Reading a Nanobody Interface on a LuxR-Family Regulator, One Substitution at a Time

The surface covered here is mostly helical. Small and medium nonpolar side chains form a shallow greasy strip, polar and charged side chains fringe it, and a few loop residues lie at its edges. It belongs to a LuxR-family transcriptional regulator from Spirosoma, a family known for its helix-turn-helix DNA-binding domain; the chain shown may be one domain of the protein. The binder is a nanobody, a single antibody domain that reaches its target mainly through three loops, CDR1, CDR2 and CDR3. Every structure here is computed, and each change in binding is a prediction model's own rating of the modelled interface, not a laboratory measurement. Residues are numbered sequentially along each chain.

Target sequence: MQPDLSILSLQQKDIMRLLAKGLTDAAIATRLSLSVAVVLAHKQQMVDKLGLTDMAELTRISANVYL
Starting nanobody, the first reference: DVQLVESGGGLVQAGGSLRVSCAASGRTFSILLMGWFRQAPGKEREFVAAIVGPKGSTYYADSVKGRFTISRDSAKNTVYLQMNSLKPEDTAVYYCAAIRLPPGSSSSSLIIEDYWGQGTQVTVSS

In the starting model, CDR1 places binder Leu32 on target Ala41 and Gln44, and binder Leu33 on target Ala37 and Leu40. In CDR2, Val52 meets target Gln44, Tyr59 covers target Leu40 and Met55, and the side chain of Lys55 hydrogen-bonds to the backbone of target Thr53. In CDR3, Ile99 sits on target Ala37, Val38 and Ala41, while Leu101, Ser107, Leu110 and Ile112 reach outward to target Ile7, Leu8, His42 and Gln45. Framework residues Phe37 and Phe47 touch target Ala37 and Val36. Each candidate below is compared with the reference, the best design so far.

1. What happens when two CDR3 residues without steady target contacts change together, P102V and S108N? Result: the pair is predicted to boost binding, and the candidate becomes the reference. Asn108 now lightly touches target Ser6, Leu8, Ser9 and Leu10, while Val102 still has no steady contact. Nearby, Leu101 gains target Ala41 and His42, Leu110 trades His42 for Ser9, and Ser107 loses Ile7. The longer polar side chain of Asn108 may suit this partly polar edge, but the two substitutions were not separated, so neither can claim the gain.

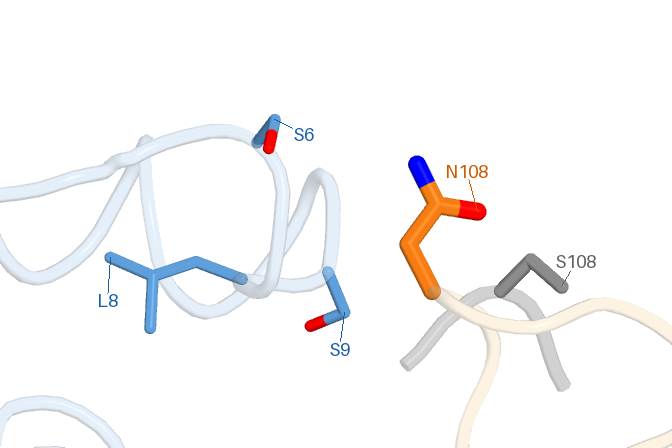
Close-up of S108N, with the old side chain in gray, the new one in orange, and target residues Ser6, Leu8 and Ser9 in blue. Dashes in these pictures mark polar contacts in a single prediction; a bond that most other predictions lack is treated as absent in the text.

2. CDR1 offers two neighboring leucines: Leu32 lightly touches target Ala41, Gln45 and Asp48, and Leu33 rests on target Ala37, Leu40 and Ala41. Can both become arginine, L32R with L33R? Result: the candidate is expected to be a much weaker binder, and the reference stands. The model cannot place either arginine reliably, so no new contacts can be read. A likely reason is that two positive charges replace nonpolar side chains over a largely nonpolar patch.

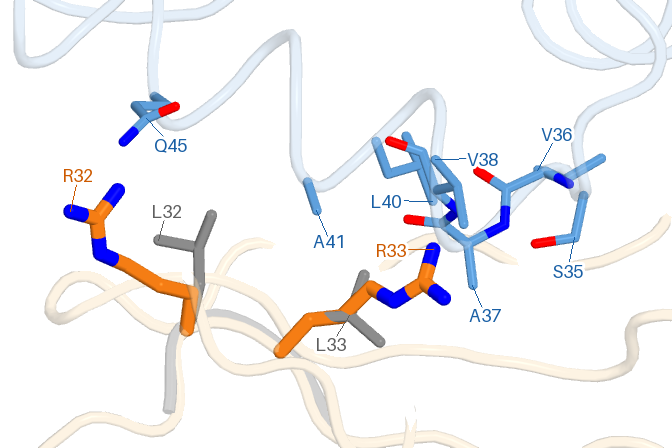
Close-up of L32R and L33R laid onto the earlier design's pose, with target residues Ser35, Val36, Ala37, Val38, Leu40, Ala41 and Gln45.

3. Val52 in CDR2 sits against target Gln44. Would an amide facing an amide do better, as in V52Q? Result: predicted affinity falls steeply, and the substitution is dropped. The modelled position of Gln52 is too uncertain to interpret. Glutamine is longer and more polar than valine, and probably fits poorly in this spot, even with a polar partner close by.

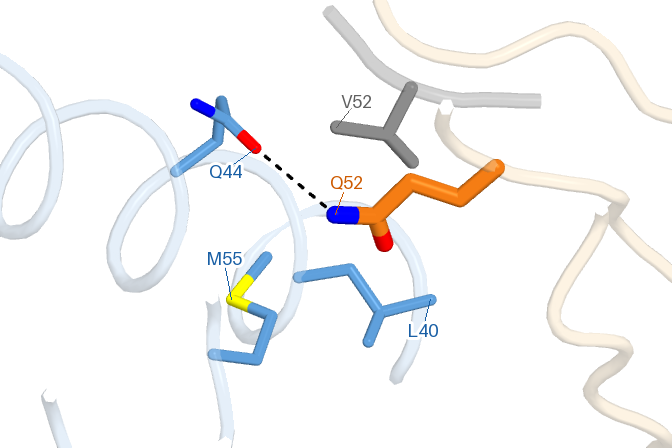
Close-up of V52Q, with target residues Leu40, Gln44 and Met55.

4. Ile99 in CDR3 lies on target Ala37 and Val38. What does the small, polar replacement I99S do? Result: it is predicted to destabilize the complex severely, so the reference keeps Ile99. No dependable placement emerges for Ser99. Serine offers much less nonpolar surface than isoleucine, which plausibly leaves the target's alanine and valine poorly covered.

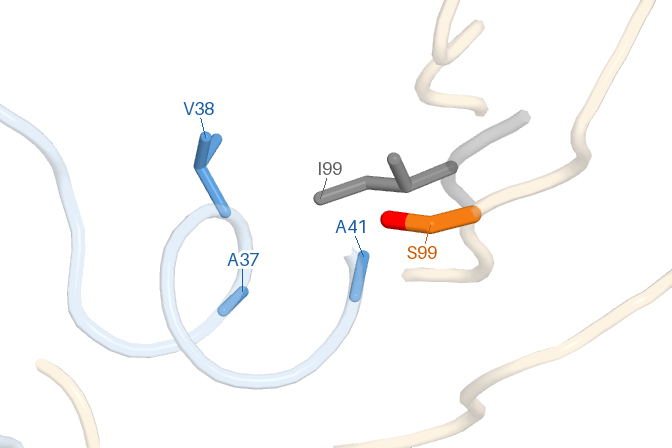
Close-up of I99S, with target residues Ala37, Val38 and Ala41.

5. Tyr59 in CDR2 covers target Leu40 and Met55, and Leu101 in CDR3 covers target Ala41 and His42. How does the interface respond to Y59D together with L101P? Result: the candidate is expected to be a far weaker binder and is not carried forward. Neither new residue is confidently positioned. Aspartate brings a negative charge to a nonpolar contact and proline stiffens the loop, so either could contribute; the pair alone cannot divide the blame.

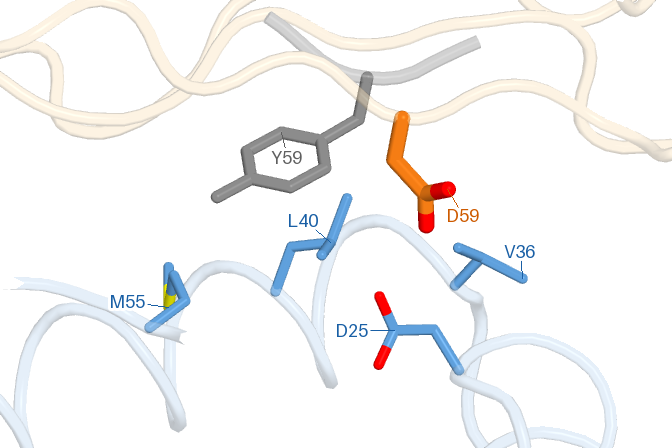
Close-up of Y59D, with target residues Asp25, Val36, Leu40 and Met55.

6. Asp114, late in CDR3, has no steady target contact. What if its charge gives way to a nonpolar side chain, D114I? Result: this is predicted to stabilize the complex, and Ile114 enters the reference. The new side chain makes a light contact with target Val38. Exchanging a charge for a greasy group near a valine is a reasonable explanation, though the contact itself is slim.

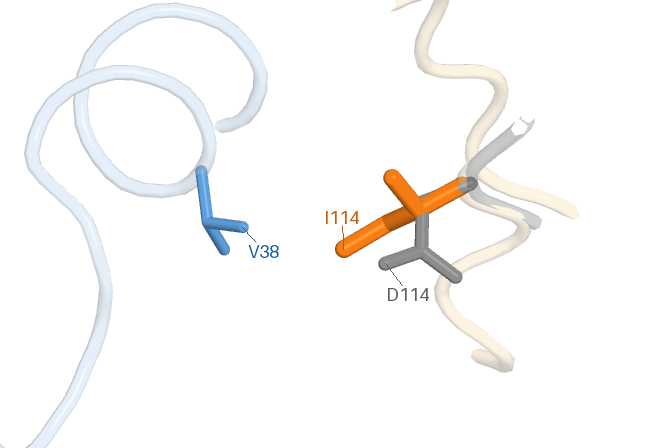
Close-up of D114I, with target residue Val38.

7. Leu33 touches target Ala37 and Leu40. Does an aromatic ring, L33F, fill the space better? Result: binding is predicted to diminish greatly, and Leu33 stays. Phe33 still reaches both Ala37 and Leu40, yet neighboring Leu32 loses its contact with target Ala41. The bulkier ring may be crowding its surroundings, so keeping the same partners is not enough.

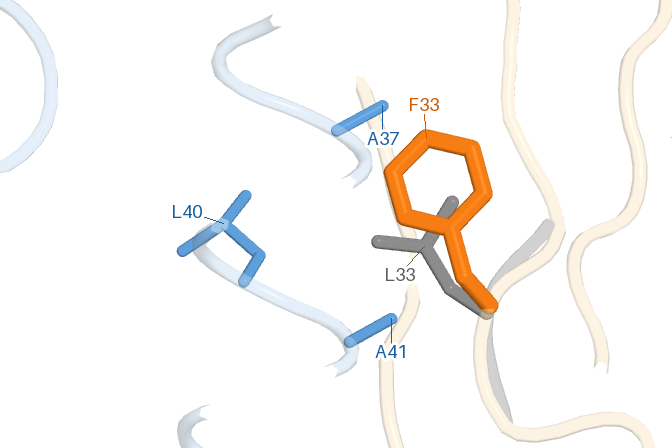
Close-up of L33F, with target residues Ala37, Leu40 and Ala41.

8. Threonine is close to valine in size but carries a hydroxyl. Is V52T a harmless exchange where Val52 meets target Gln44? Result: no; the candidate is expected to be a weaker binder, and the reference is unchanged. Thr52 keeps Gln44, and Leu33 gains target Ala41, but the hydrogen bond from Lys55 to the backbone of target Thr53 disappears. The added polarity at position 52 may also cost something, in line with the glutamine trial.

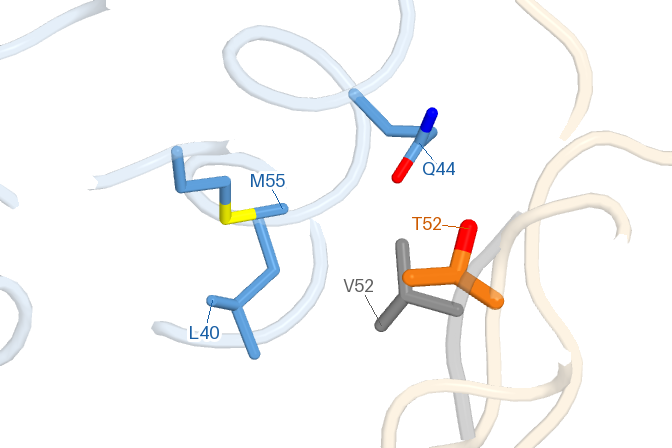
Close-up of V52T, with target residues Leu40, Gln44 and Met55.

9. Ile99 now contacts target Ala37, Val38 and Ala41, and Ile112 contacts target Val38. Can this nonpolar cluster accept I99R and I112Y at once? Result: predicted affinity drops sharply, and both substitutions are left behind. The model offers no reliable position for either side chain. A charge at 99 and extra bulk at 112 both look ill-suited to small nonpolar partners, but their effects are not resolved here.

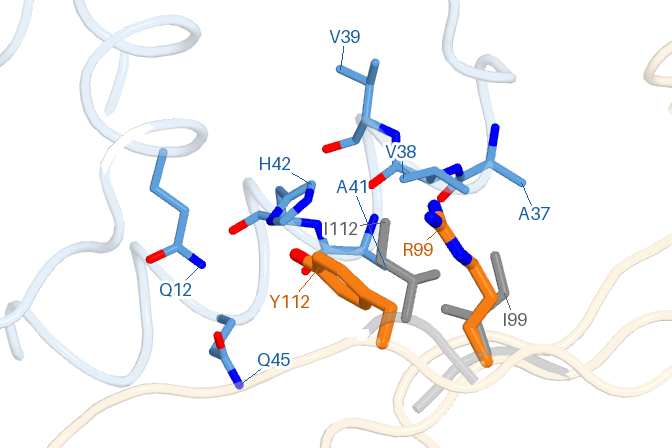
Close-up of I99R and I112Y laid onto the earlier design's pose, with target residues Gln12, Ala37, Val38, Val39, Ala41, His42 and Gln45.

10. Tyr59 rests on target Leu40 and Met55. If only greasiness matters there, Y59M should serve; does it? Result: the candidate is predicted to bind far more weakly, and Tyr59 is retained. Met59 cannot be placed with confidence. Methionine is nonpolar but has neither an aromatic ring nor a hydroxyl, which suggests that tyrosine supplies more than nonpolar surface.

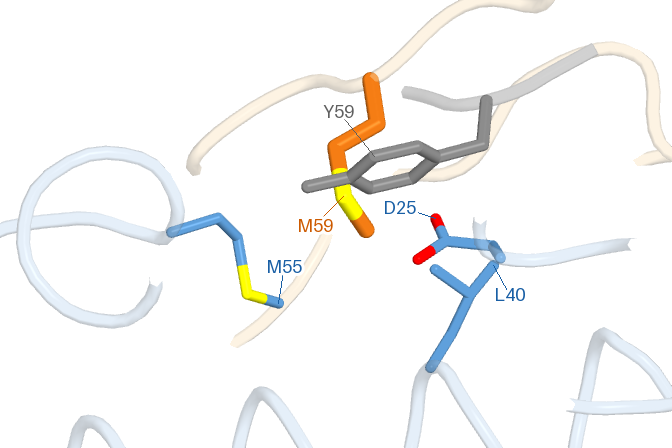
Close-up of Y59M, with target residues Asp25, Leu40 and Met55.

11. Serine was too small and polar at position 99, where Ile99 covers target Ala37, Val38 and Ala41. What about a larger nonpolar group, I99F? Result: this too is predicted to destabilize the complex strongly, and the reference holds. Phe99 keeps Ala37 and Val38 but loses Ala41. Around it, Leu101 also loses Ala41 and Leu110 loses target Ser9, while Ile112 picks up His42. The ring is probably too bulky for this position and disturbs the rest of the loop.

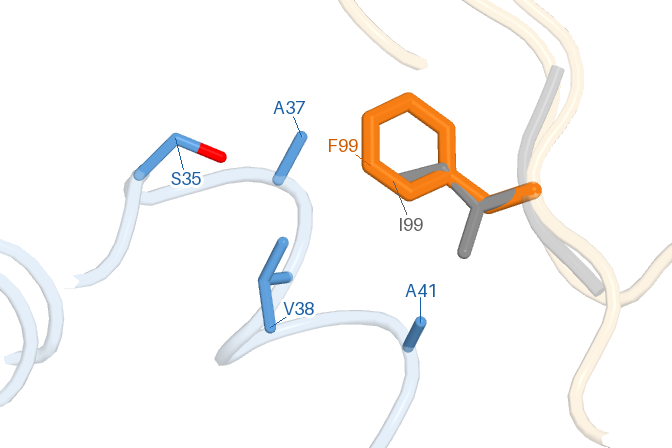
Close-up of I99F, with target residues Ser35, Ala37, Val38 and Ala41.

12. Could an even larger aromatic, L33W, settle where Leu33 meets target Ala37 and Leu40? Result: the candidate is expected to be a much weaker binder, and Leu33 remains. Trp33 has no trustworthy modelled position. Together with the phenylalanine trial, this points to size as the likely problem.

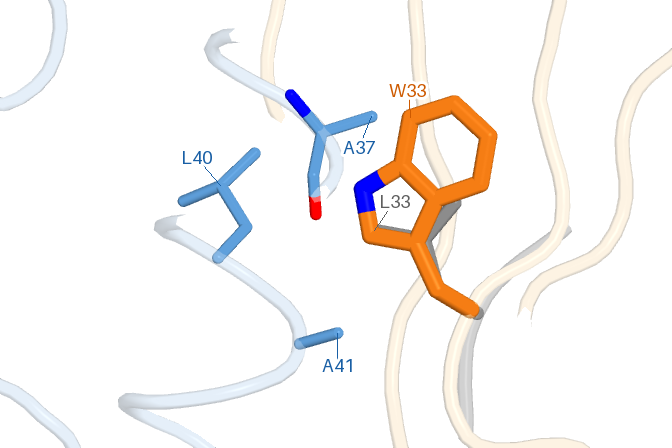
Close-up of L33W laid onto the earlier design's pose, with target residues Ala37, Leu40 and Ala41.

13. Target Asp25 lies near the CDR2 edge. Can Y59R exploit it, giving up the tyrosine that covers target Leu40 and Met55? Result: predicted affinity falls, though less drastically than with methionine, and the reference is kept. Arg59 does form a salt bridge with Asp25 and still touches Leu40, but it loses Met55 and comes near target Lys43, which is also positive. The new attraction apparently does not repay what the tyrosine provided.

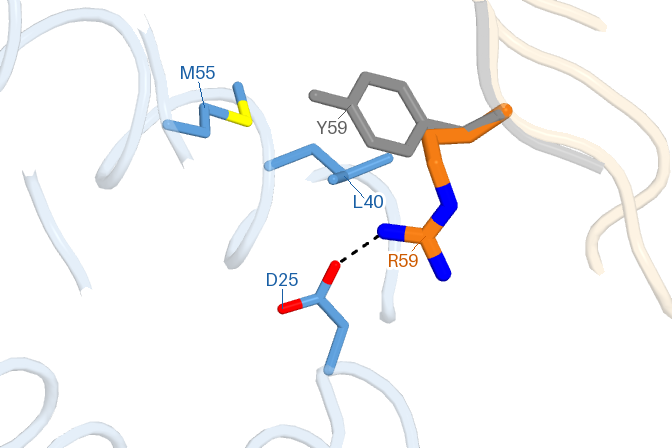
Close-up of Y59R, with target residues Asp25, Leu40 and Met55.

14. Tyr59 still covers target Leu40 and Met55, and Leu101 spans target Ala41, His42 and Gln45. Do the branched nonpolar residues of Y59I and L101V preserve this? Result: binding is predicted to diminish severely, and neither substitution is adopted. The pose is too uncertain to show what the new residues touch. Losing the aromatic ring at 59 is a plausible factor given the methionine trial, but the share due to the shorter Val101 is unknown.

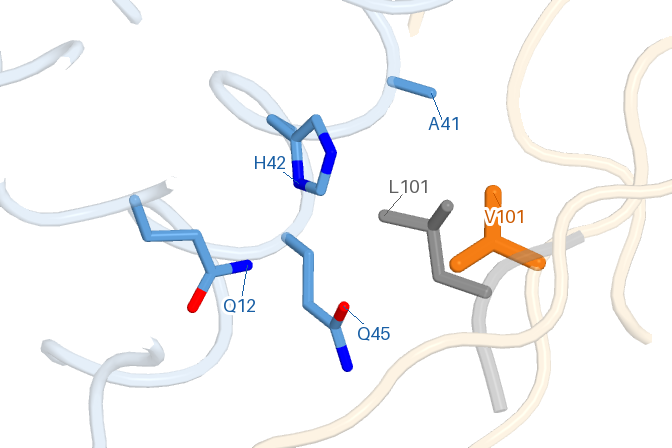
Close-up of L101V, with target residues Gln12, Ala41, His42 and Gln45.

15. Ile114 only lightly touches target Val38. Would a long, positively charged side chain, I114R, find more to hold? Result: the candidate is expected to be a weaker binder, and Ile114 stays. Arg114 adds a light touch on target Ser35 and keeps the one on Val38. The extra contact does not help, perhaps because a charge is less at home beside valine than isoleucine is.

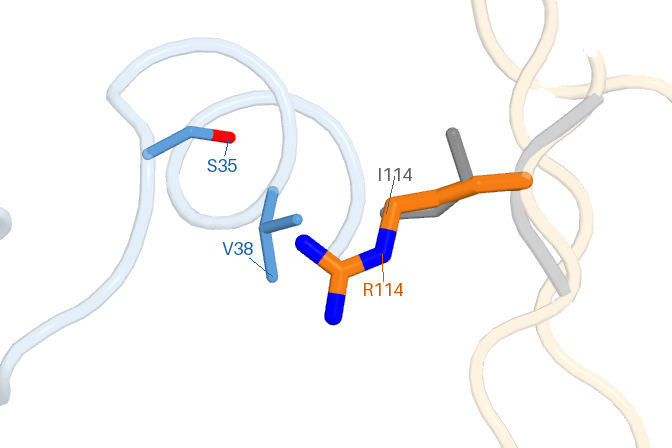
Close-up of I114R, with target residues Ser35 and Val38.

16. Pro54, at the tip of CDR2, grazes target Gln44. What does the more flexible, greasier P54L change? Result: predicted affinity stays about level, so the reference is not replaced. Leu54 has no steady contact of its own. Elsewhere Leu32 gains Gln44, Leu33 gains Ala41 and Phe47 gains Leu40, yet these additions bring no net benefit, and the contacts do not explain why.

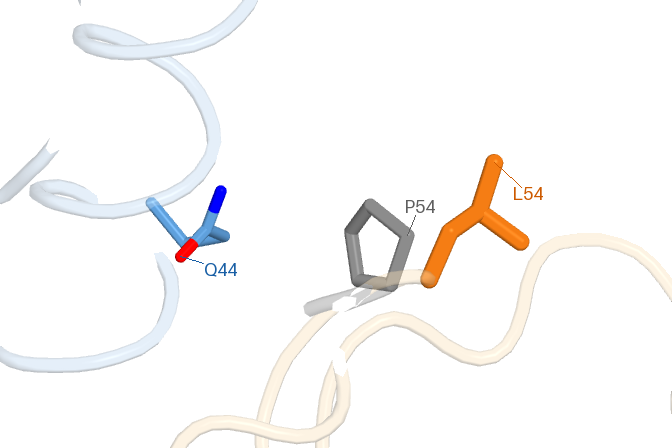
Close-up of P54L, with target residue Gln44.

17. Ile112 contacts target Val38. What follows from trimming it slightly while keeping it nonpolar and branched, I112V? Result: this is predicted to boost binding, and Val112 joins the reference. The listed contact, Val38, is the same as before. A slightly smaller side chain may fit more comfortably, but the contacts alone do not demonstrate it.

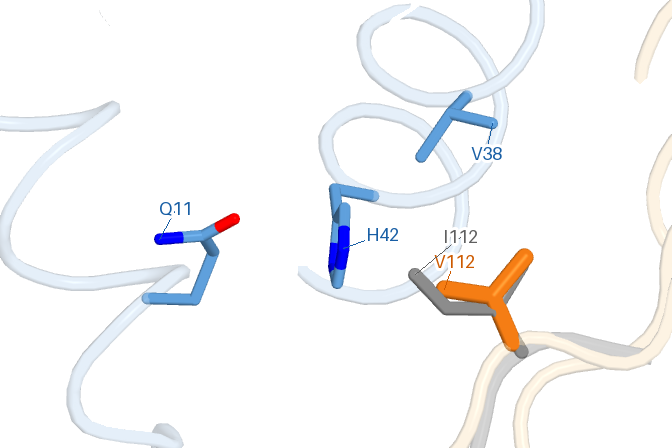
Close-up of I112V, with target residues Gln11, Val38 and His42.

18. Leu32 touches target Ala41 and Gln45, and Leu110 touches target Ser9 and Gln12. Does it matter if both leucines become their isomer, L32I with L110I? Result: the candidate is expected to be a stronger binder and becomes the reference. Ile32 keeps its partners and adds Gln44; Ile110 keeps Ser9 and exchanges Gln12 for His42. Size and polarity hardly change, so side-chain shape is the likely difference, with credit shared between the two positions.

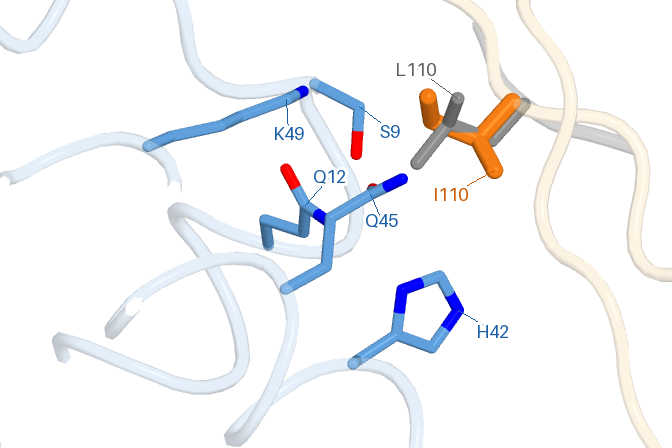
Close-up of L110I, with target residues Ser9, Gln12, His42, Gln45 and Lys49.

The overall best is this last candidate, which combines P102V, S108N, D114I, I112V, L32I and L110I. It is predicted to bind far more strongly than the starting nanobody, and its modelled interface is confident.

Final nanobody: DVQLVESGGGLVQAGGSLRVSCAASGRTFSIILMGWFRQAPGKEREFVAAIVGPKGSTYYADSVKGRFTISRDSAKNTVYLQMNSLKPEDTAVYYCAAIRLVPGSSSNSIIVEIYWGQGTQVTVSS

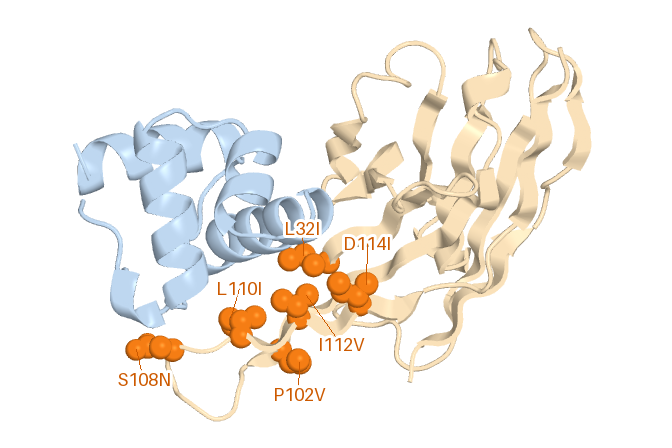
The whole final complex, with the target in pale blue, the binder in pale orange, and the side chains that differ from the start as orange spheres.

What does this target want from a binder? The predictions favor a snug nonpolar core at the target's Ala37, Val38, Leu40 and Ala41. Position 33 favors leucine: phenylalanine and tryptophan both fare much worse, and arginine fails alongside a second arginine. Position 99 favors isoleucine, since serine and phenylalanine each cost a great deal, and arginine does no better in a paired trial. Position 52, facing Gln44, favors valine; threonine is worse and glutamine much worse, so a polar partner does not automatically call for a polar side chain.

At position 59 the predictions favor tyrosine over Leu40 and Met55. Methionine loses heavily, arginine loses despite its salt bridge, and aspartate and isoleucine appear only in poor pairs. Position 114 favors isoleucine over either charge tried, and position 112 favors valine over isoleucine. Isoleucine at 32 and 110, and the valine at 102 with asparagine at 108, are supported only as pairs. Leu101 touches Ala41, His42 and Gln45, but its replacements were never tested alone. Phe37, Phe47 and Lys55 also contribute modelled contacts, though none was varied.

What the predictions advise against is charge or excess bulk over the small nonpolar residues, and trading a well-covered nonpolar contact for a single new attraction at the rim.